A glutamate on a strand of the target, a bacterial RimM N-terminal domain-containing protein, is met by a pair of tyrosines from the starting nanobody: one hydrogen-bonds to its side chain, the other to its backbone. Every structure and every effect on binding described here comes from computation, and none from measurement.

The target sequence is: MSLISIGIVQKPHGVRGELKIFPKTDFIKERFKKGQVVQFQLNGKTTELVIETTRMHKGSVLIKFEGLNSLNDVEFFHKGELFVPRDEMHELPRR

The starting nanobody is: QVQLQESGGGLVQAGGSLRLSCAVSGITSEVSMYYWYRQAPGKQRELVAIISKGGGIYYADSAKGRFTISRDNTKNTVYLQMDNLKPEDTAVYYCNALINGVNYWGQGTQVTVSS

Predicted starting complex, target first:
């Protein structure tokens, strides 16, 4: 099945594991909800992560992942890209 | 070097239960995430369950209500309790541990559920 990019990690925010995300989707509320499993891809490697919290910050999305609780846990995530499976519930009737 | 060793697989009749274990050795850091995946013959590997070091848990739809993931951080071990097993659960089950940004895989343990 195909994947949809929903954002790119820009940088850590603070020291408790939050990441500033550049969003690549109009469906921010639905795609970045608590419990959403995403595929994180960086340098040819894929890791599945689970969104713990999401909040808006000055036009950007801040995400914290389950289990990644410190700056050290996320400091090398810069440029990583987040993907979810494409599904019909999130496709607007624009086709 | 990091090593993951699965155990607890085997043959069980439909409706039965199995408990898988995966012990991680060779680490100096806490495991951030444990995963269970499974792969049936001729099928793609699929995620079964995730548990974070903070206790957050996710199950794939196929596992909800029947499987329970847990972890024992003092033993660096993740478990998958599988109840009410069905023939479609037959697969090789793999654990994976995310440690310092790197995923490590076990070699897998076979689960076979007969009807």
């Amino acid at each position: 099945m195909s994947l949809i990019s929903i954002g790119i990690v820009q940088k850590p925010h603070g020291v408790r594991g939050e990441l500033k995300i550049f969003p690549k989707t109009d469906f921010i509320k639905e795609r970045f909800k608590k419990g959403q499993v995403v595929q994180f891809q960086l340098n040819g490697k894929t890791t599945e992560l689970v969104i713990e919290t999401t909040r808006m910050h000055k036009g950007s999305v801040l995400i914290k992942f389950e289990g990644l609780n410190s700056l050290n846990d996320v400091e090398f995530f810069h440029k990583g890209e987040l993907f979810v499976p494409r599904d019909e519930m999130h496709e607007l009737p624009r086709r | 070097q990091v090593q993951l060793q699965e155990s607890g697989g085997g043959l069980v009749q439909a409706g039965g239960s199995l408990r898988l274990s995966c012990a991680v050795s060779g680490i100096t850091s806490e495991v951030s995430m444990y995963y269970w995946y499974r792969q049936a013959p001729g099928k793609q590997r699929e995620l079964v369950a995730i548990i974070s070091k903070g206790g957050g848990i996710y199950y794939a739809d196929s596992a909800k209500g029947r499987f329970t993931i847990s972890r024992d951080n003092t033993k660096n071990t993740v478990y998958l309790q599988m109840d009410n097993l069905k023939p479609e659960d037959t697969a090789v089950y793999y654990c994976n541990a995310l440690i310092n940004g790197v995923n490590y895989w076990g070699q897998g343990t076979q689960v076979t559920v007969s009807s």

Residues are numbered sequentially along each chain, without an antibody scheme. The glutamate is target E48, whose side chain bonds to framework Y37 of the binder and whose backbone bonds to Y35 of CDR1. In the binder's CDR2, I50 and Y58 rest on target V37, S52 on E66 and K53 on G67. In CDR3, L98 lies against target T47, and N103 hydrogen-bonds to it. Every mutation is made in the binder, on the best design so far.

The first step combines S32→L, S52→F and Y58→K. S32, in CDR1, only grazes target G67, L68 and D73, while S52 and Y58 lean on E66 and V37. This binder is predicted to underperform the starting design, and it has no reliable docked position. Added bulk or the loss of the tyrosine ring could be responsible, but the effects cannot be separated.

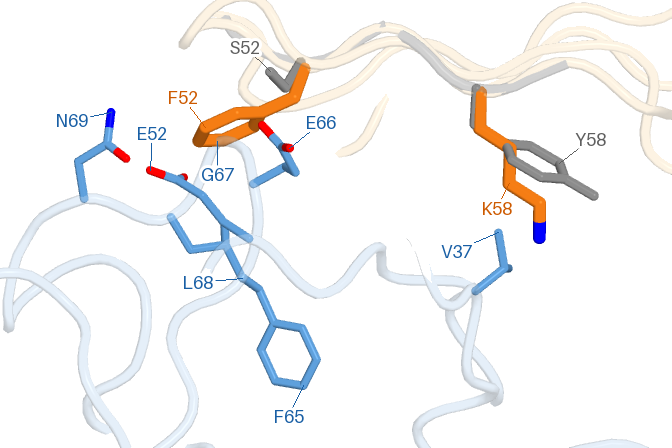
Y58→K and S52→F are laid onto the earlier pose near target V37, E66 and G67, with old side chains gray, new ones orange and target residues blue. Here and below, any dashes link polar atoms that lie close in one sampled model; the text goes by what most predictions agree on, which may be fewer bonds.

The second step makes S32→Y, Y35→K and S52→H, replacing the same serines and the tyrosine that bonds to the backbone of target E48. The predicted hold on the target loosens greatly, and the binder's placement becomes uncertain. Lysine probably cannot reproduce the tyrosine's flat face and hydroxyl, though either new ring may also interfere.

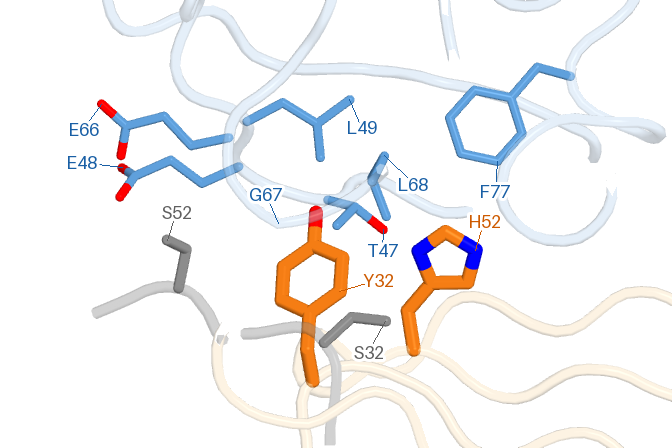
S32→Y and S52→H are shown with target E48, E66, G67 and L68.

The third step is S32→R alone, at the serine that skims target G67, L68 and D73. The mutation sharply reduces predicted binding. No dependable pose emerges, despite the nearby carboxylate of D73, which suggests that this position has little room for a long side chain.

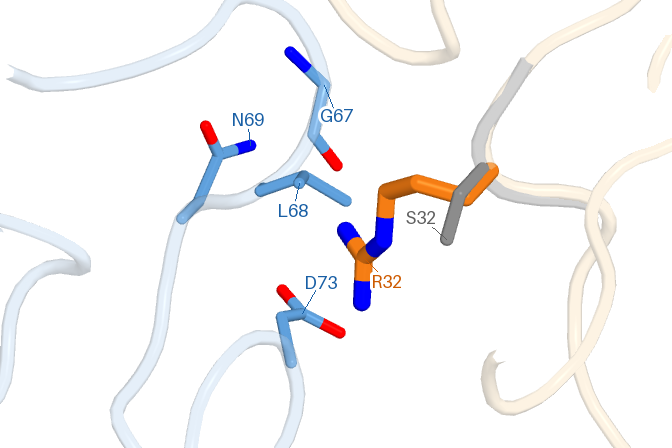
S32→R is overlaid on the earlier pose beside target G67, L68, N69 and D73.

The fourth step changes CDR2 with S52→R, K53→R and Y58→H, at residues resting on target E66, G67 and V37 respectively. If these mutations are made, the binder is expected to bind far worse. Its contacts cannot be assigned with confidence, and crowding at 52 and a smaller ring at 58 are both plausible causes.

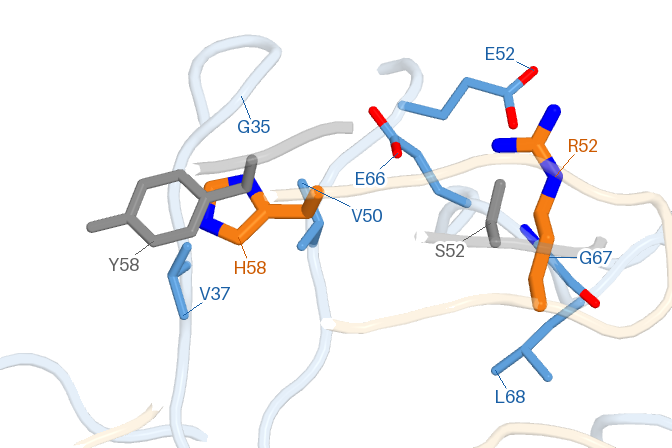
S52→R and Y58→H appear with target V37, V50, E66 and G67.

The fifth step, G56→D, replaces a CDR2 glycine that just brushes target E66. In the model, this variant engages the target much less strongly than the starting design and finds no convincing position. An aspartate here may repel E66, or the loop may need the backbone freedom of glycine.

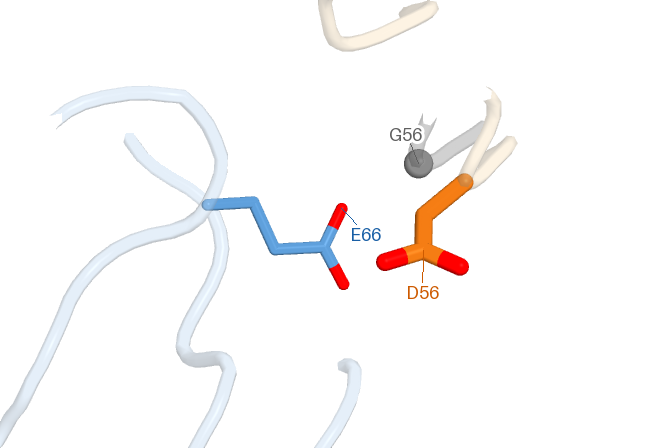
G56→D is shown beside target E66.

The sixth step, I50→V, shortens the CDR2 residue lying on target V37. We would expect binding to be far weaker than the starting design's. With no trustworthy pose the cause stays open, but removing even one carbon from a snug hydrophobic contact can leave a costly gap.

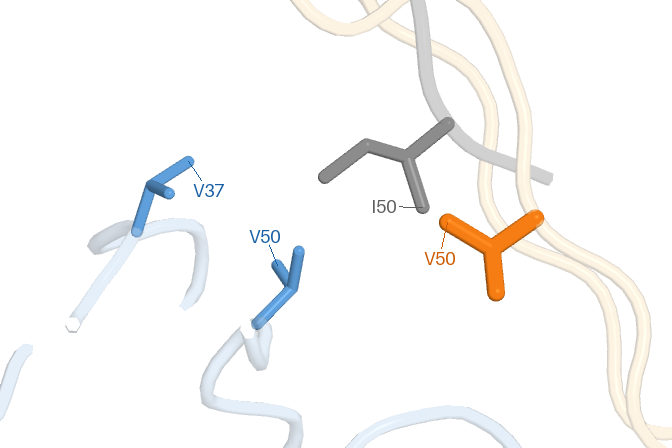
The binder's I50→V is shown with target V37 and V50.

The seventh step joins S32→M, Y35→E and S52→K, at the serines near target G67 and E66 and the tyrosine on E48. This binder is predicted to fall short of the starting design, and its docking is unresolved. A glutamate facing E48 would be expected to repel it, although both serines also give way to long side chains.

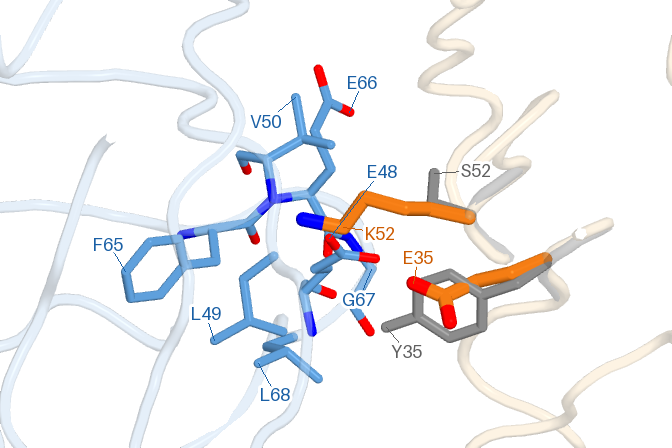
Y35→E and S52→K are laid onto the earlier pose near target E48, E66 and G67.

The eighth step isolates S52→R, at the serine against target E66. The computed hold loosens markedly, leaving no credible pose. Arginine complements glutamate in charge, but a salt bridge also needs the right distance, and a place where serine already reaches the target is probably too tight for it.

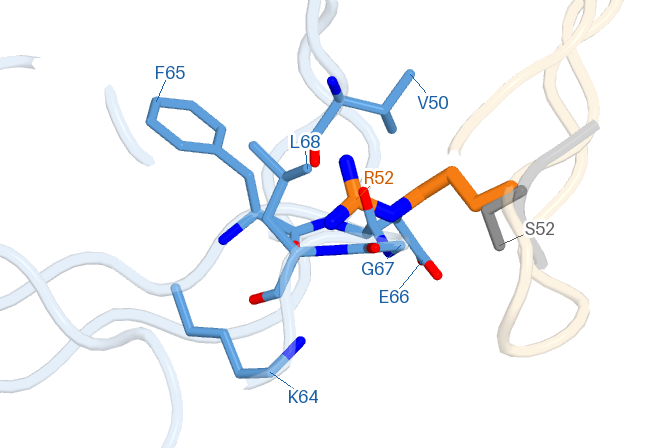
S52→R is overlaid on the earlier pose among target F65, E66, G67 and L68.

The ninth step makes S32→L, Y58→L and N103→D. The old residues respectively skirt target G67, cover V37 and hydrogen-bond to T47. Together the mutations greatly reduce predicted binding, and no firm placement results. Any of them could contribute, since each disturbs a different loop.

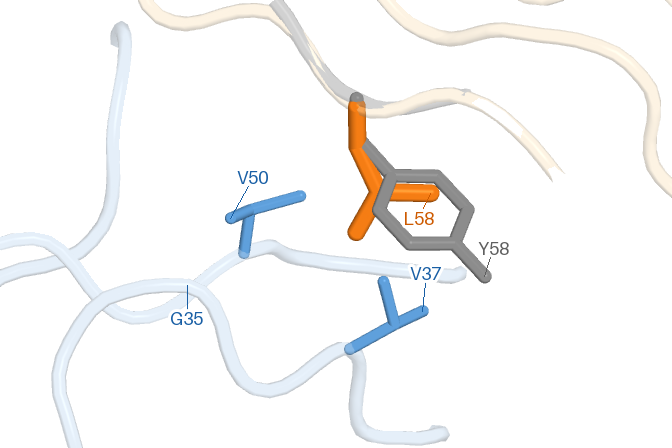
Y58→L is laid onto the earlier pose with target G35, V37 and V50.

The tenth step, N103→Q, lengthens the CDR3 side chain that bonds to target T47. With this mutation, the binder is expected to bind worse. The amide is conserved and may simply reach too far in this setting, but the pose is too uncertain to show that. The starting design remains the best so far.

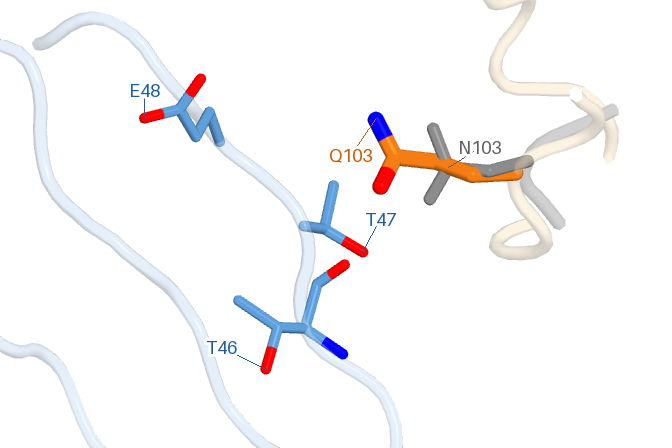
N103→Q appears with target T46, T47 and E48.

The eleventh step, S52→T, adds a methyl group to the serine against target E66. The modelled variant engages the target more strongly than the starting design. T52 both rests on E66 and hydrogen-bonds to it, while binder Y58 gains a hydrogen bond to E66 and packing against E66 and V50. Threonine's branch may orient its hydroxyl and settle CDR2 without the bulk of the earlier replacements. T52 is carried forward.

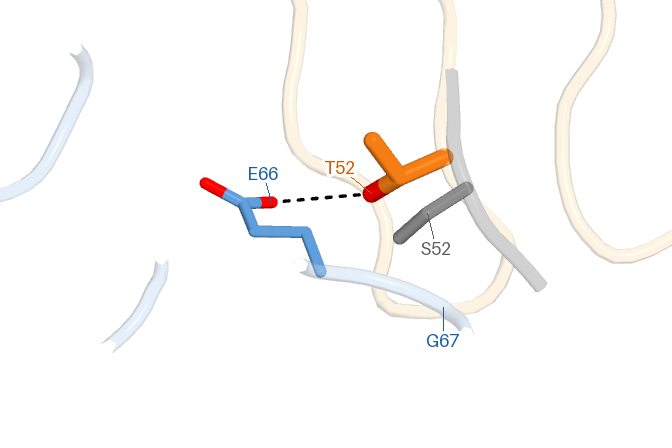
S52→T is shown with target E66 and G67.

The twelfth step combines K53→R, V102→E and N103→Q. K53 lies on target G67, V102 in CDR3 has no lasting contact, and N103 touches and bonds to T47. We would expect stronger binding than with the best design so far. R53 forms a salt bridge with target D73, Q103 keeps the contacts with T47, E102 finds no steady partner, and binder M33 settles against target L68. The salt bridge is an attractive explanation, especially as N103→Q alone was unfavorable earlier, but no variant isolates it. All three mutations are carried forward.

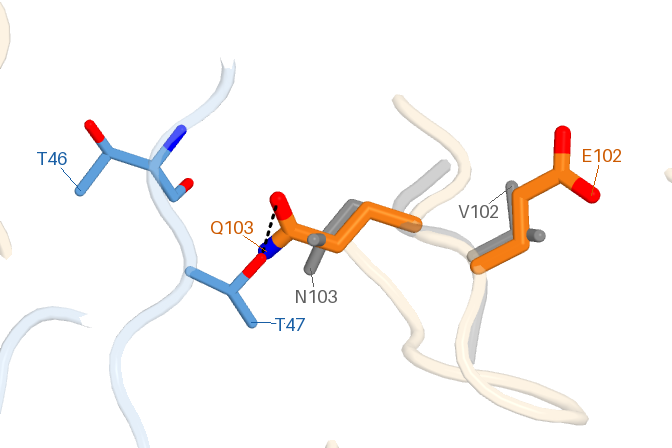
N103→Q and V102→E are shown with target T46 and T47.

The thirteenth step, G54→S, alters a CDR2 glycine that makes no persistent contact with the target. This binder is predicted to underperform the best design so far by a wide margin, and it cannot be placed reliably. Contacts do not explain the result; perhaps the turn beside binder R53 needs backbone angles that glycine adopts most easily.

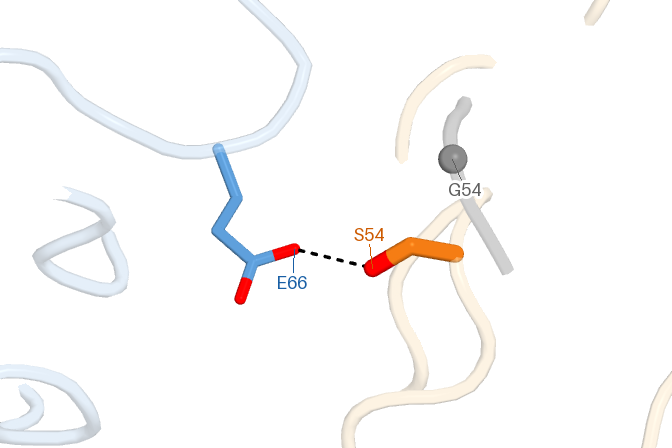
G54→S is shown near target E66.

The fourteenth step makes T52→K, N100→Y and G101→H. T52 bonds to target E66, while N100 and G101 in CDR3 lightly touch N72 and D73, with G101 also near F77. The predicted hold loosens severely, and the pose is no longer defined. Loss of the threonine hydroxyl and crowding against the target's helix are both possible causes.

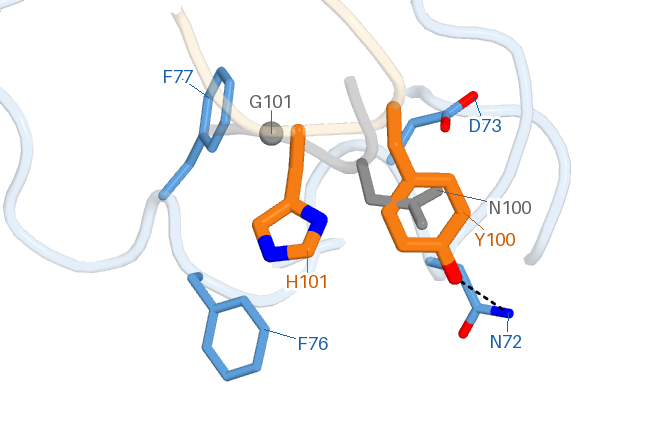
N100→Y and G101→H appear with target N72, D73, F76 and F77.

The fifteenth step, L98→F, enlarges the CDR3 leucine that now lies against both target T47 and L68. The mutation strongly reduces predicted binding. F98 keeps L68 and reaches F77 but gives up T47, and binder M33 loses its contact with L68. The rigid ring seems to gain a new neighbor at the expense of the existing fit.

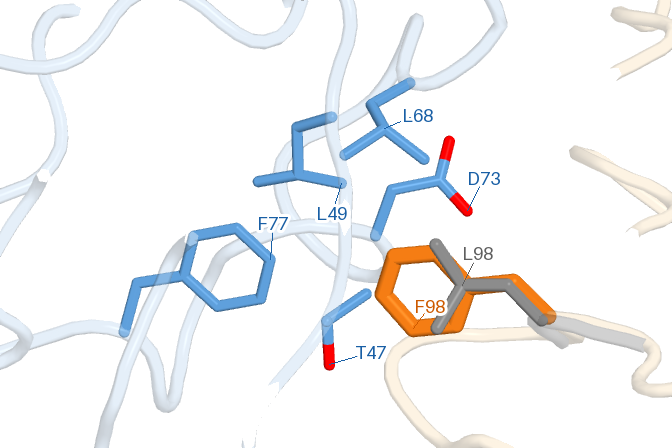
L98→F is shown among target T47, L49, L68 and F77.

The sixteenth step, T52→S, restores the original serine at the position bonded to target E66. If it is made, the binder is expected to bind worse. S52 retains both the hydrogen bond and the packing with E66, yet binder M33 and L98 lose contact with target L68. Threonine's advantage therefore seems to go beyond that bond, perhaps because its methyl group helps seat the wider interface.

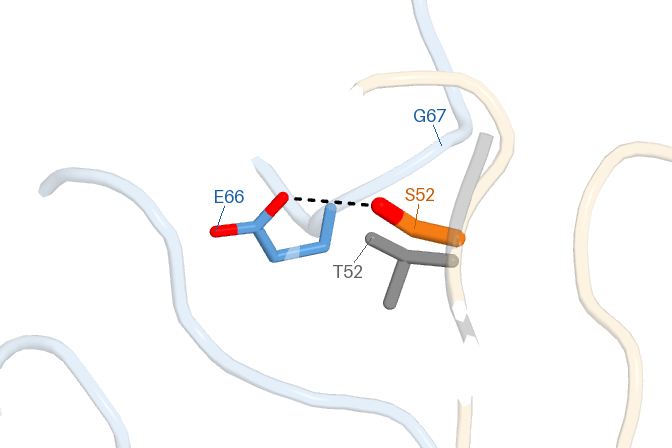
T52→S is shown with target E66 and G67.

The seventeenth step, N100→K, changes the asparagine at the fringe of target N72 and D73. The modelled variant engages the target about as strongly as the best design so far. K100 makes the same glancing contacts and no salt bridge, so its charge probably stays in solvent. N100 is retained.

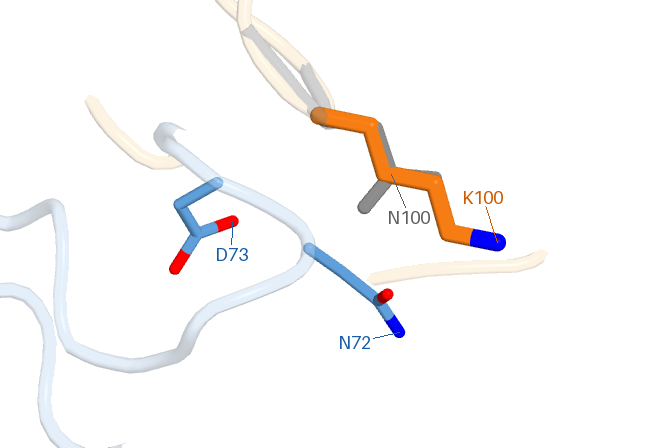
N100→K appears beside target N72 and D73.

The eighteenth step combines M33→N, Y58→L and G101→K. M33, in CDR1, rests on target L68; Y58 spans V37, V50 and E66 and bonds to the glutamate; G101 grazes N72, D73 and F77. We would expect far weaker binding than with the best design so far. No secure pose remains, and lost hydrophobic contact, the missing tyrosine hydroxyl and bulk at 101 could each play a part.

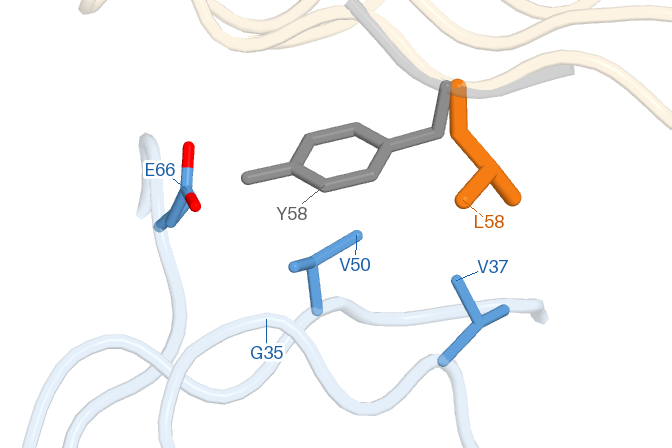
Y58→L is overlaid on the earlier pose with target V37, V50 and E66.

The nineteenth step is G101→T alone, at the glycine passing close to target N72, D73 and F77. This binder is predicted to fall far below the best design so far, with no well-defined placement. As may be true of histidine and lysine here, threonine could crowd the target or strain the CDR3 turn.

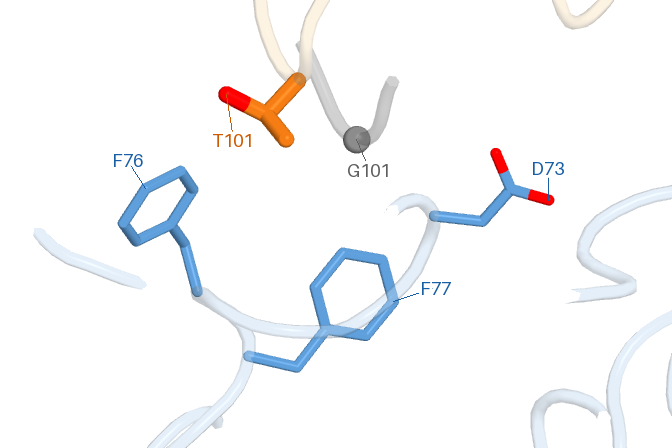
G101→T is shown with target D73, F76 and F77.

The best design overall is that of the twelfth step, carrying S52→T, K53→R, V102→E and N103→Q. It is predicted to bind far better than the start, and its interface is modelled with moderate confidence.

Its sequence is: QVQLQESGGGLVQAGGSLRLSCAVSGITSEVSMYYWYRQAPGKQRELVAIITRGGGIYYADSAKGRFTISRDNTKNTVYLQMDNLKPEDTAVYYCNALINGEQYWGQGTQVTVSS

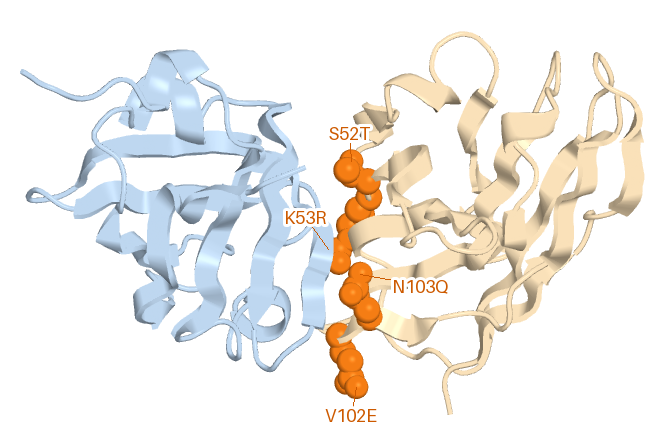
The whole final complex is shown with the target pale blue, the binder pale orange and the side chains that differ from the start as orange spheres.

The predictions favor a binder that meets this target's acidic residues with side chains of the right reach. Target E48 takes hydrogen bonds from Y35 and Y37, with framework L47 alongside. Target E66 takes a small, branched hydroxyl side chain at 52 and a tyrosine at 58, whose ring also covers V37 and V50. Target D73 pairs with an arginine at 53, and T47 with an amide at 103, although R53 and Q103 were favorable only as part of a group. Hydrophobic contact comes from methionine at 33 and leucine at 98 around target L68, and a small serine at 32 bonds to the backbone of target G67.

The predictions also favor keeping the binder's isoleucine at 50 and its glycines at 54, 56 and 101, while position 100 accepts lysine without benefit. They disfavor bulky residues at 32 and 52, phenylalanine at 98 and an acid at 56. Positive charge placed near a target carboxylate is not enough to improve predicted binding: the side chain apparently has to fit the space as well.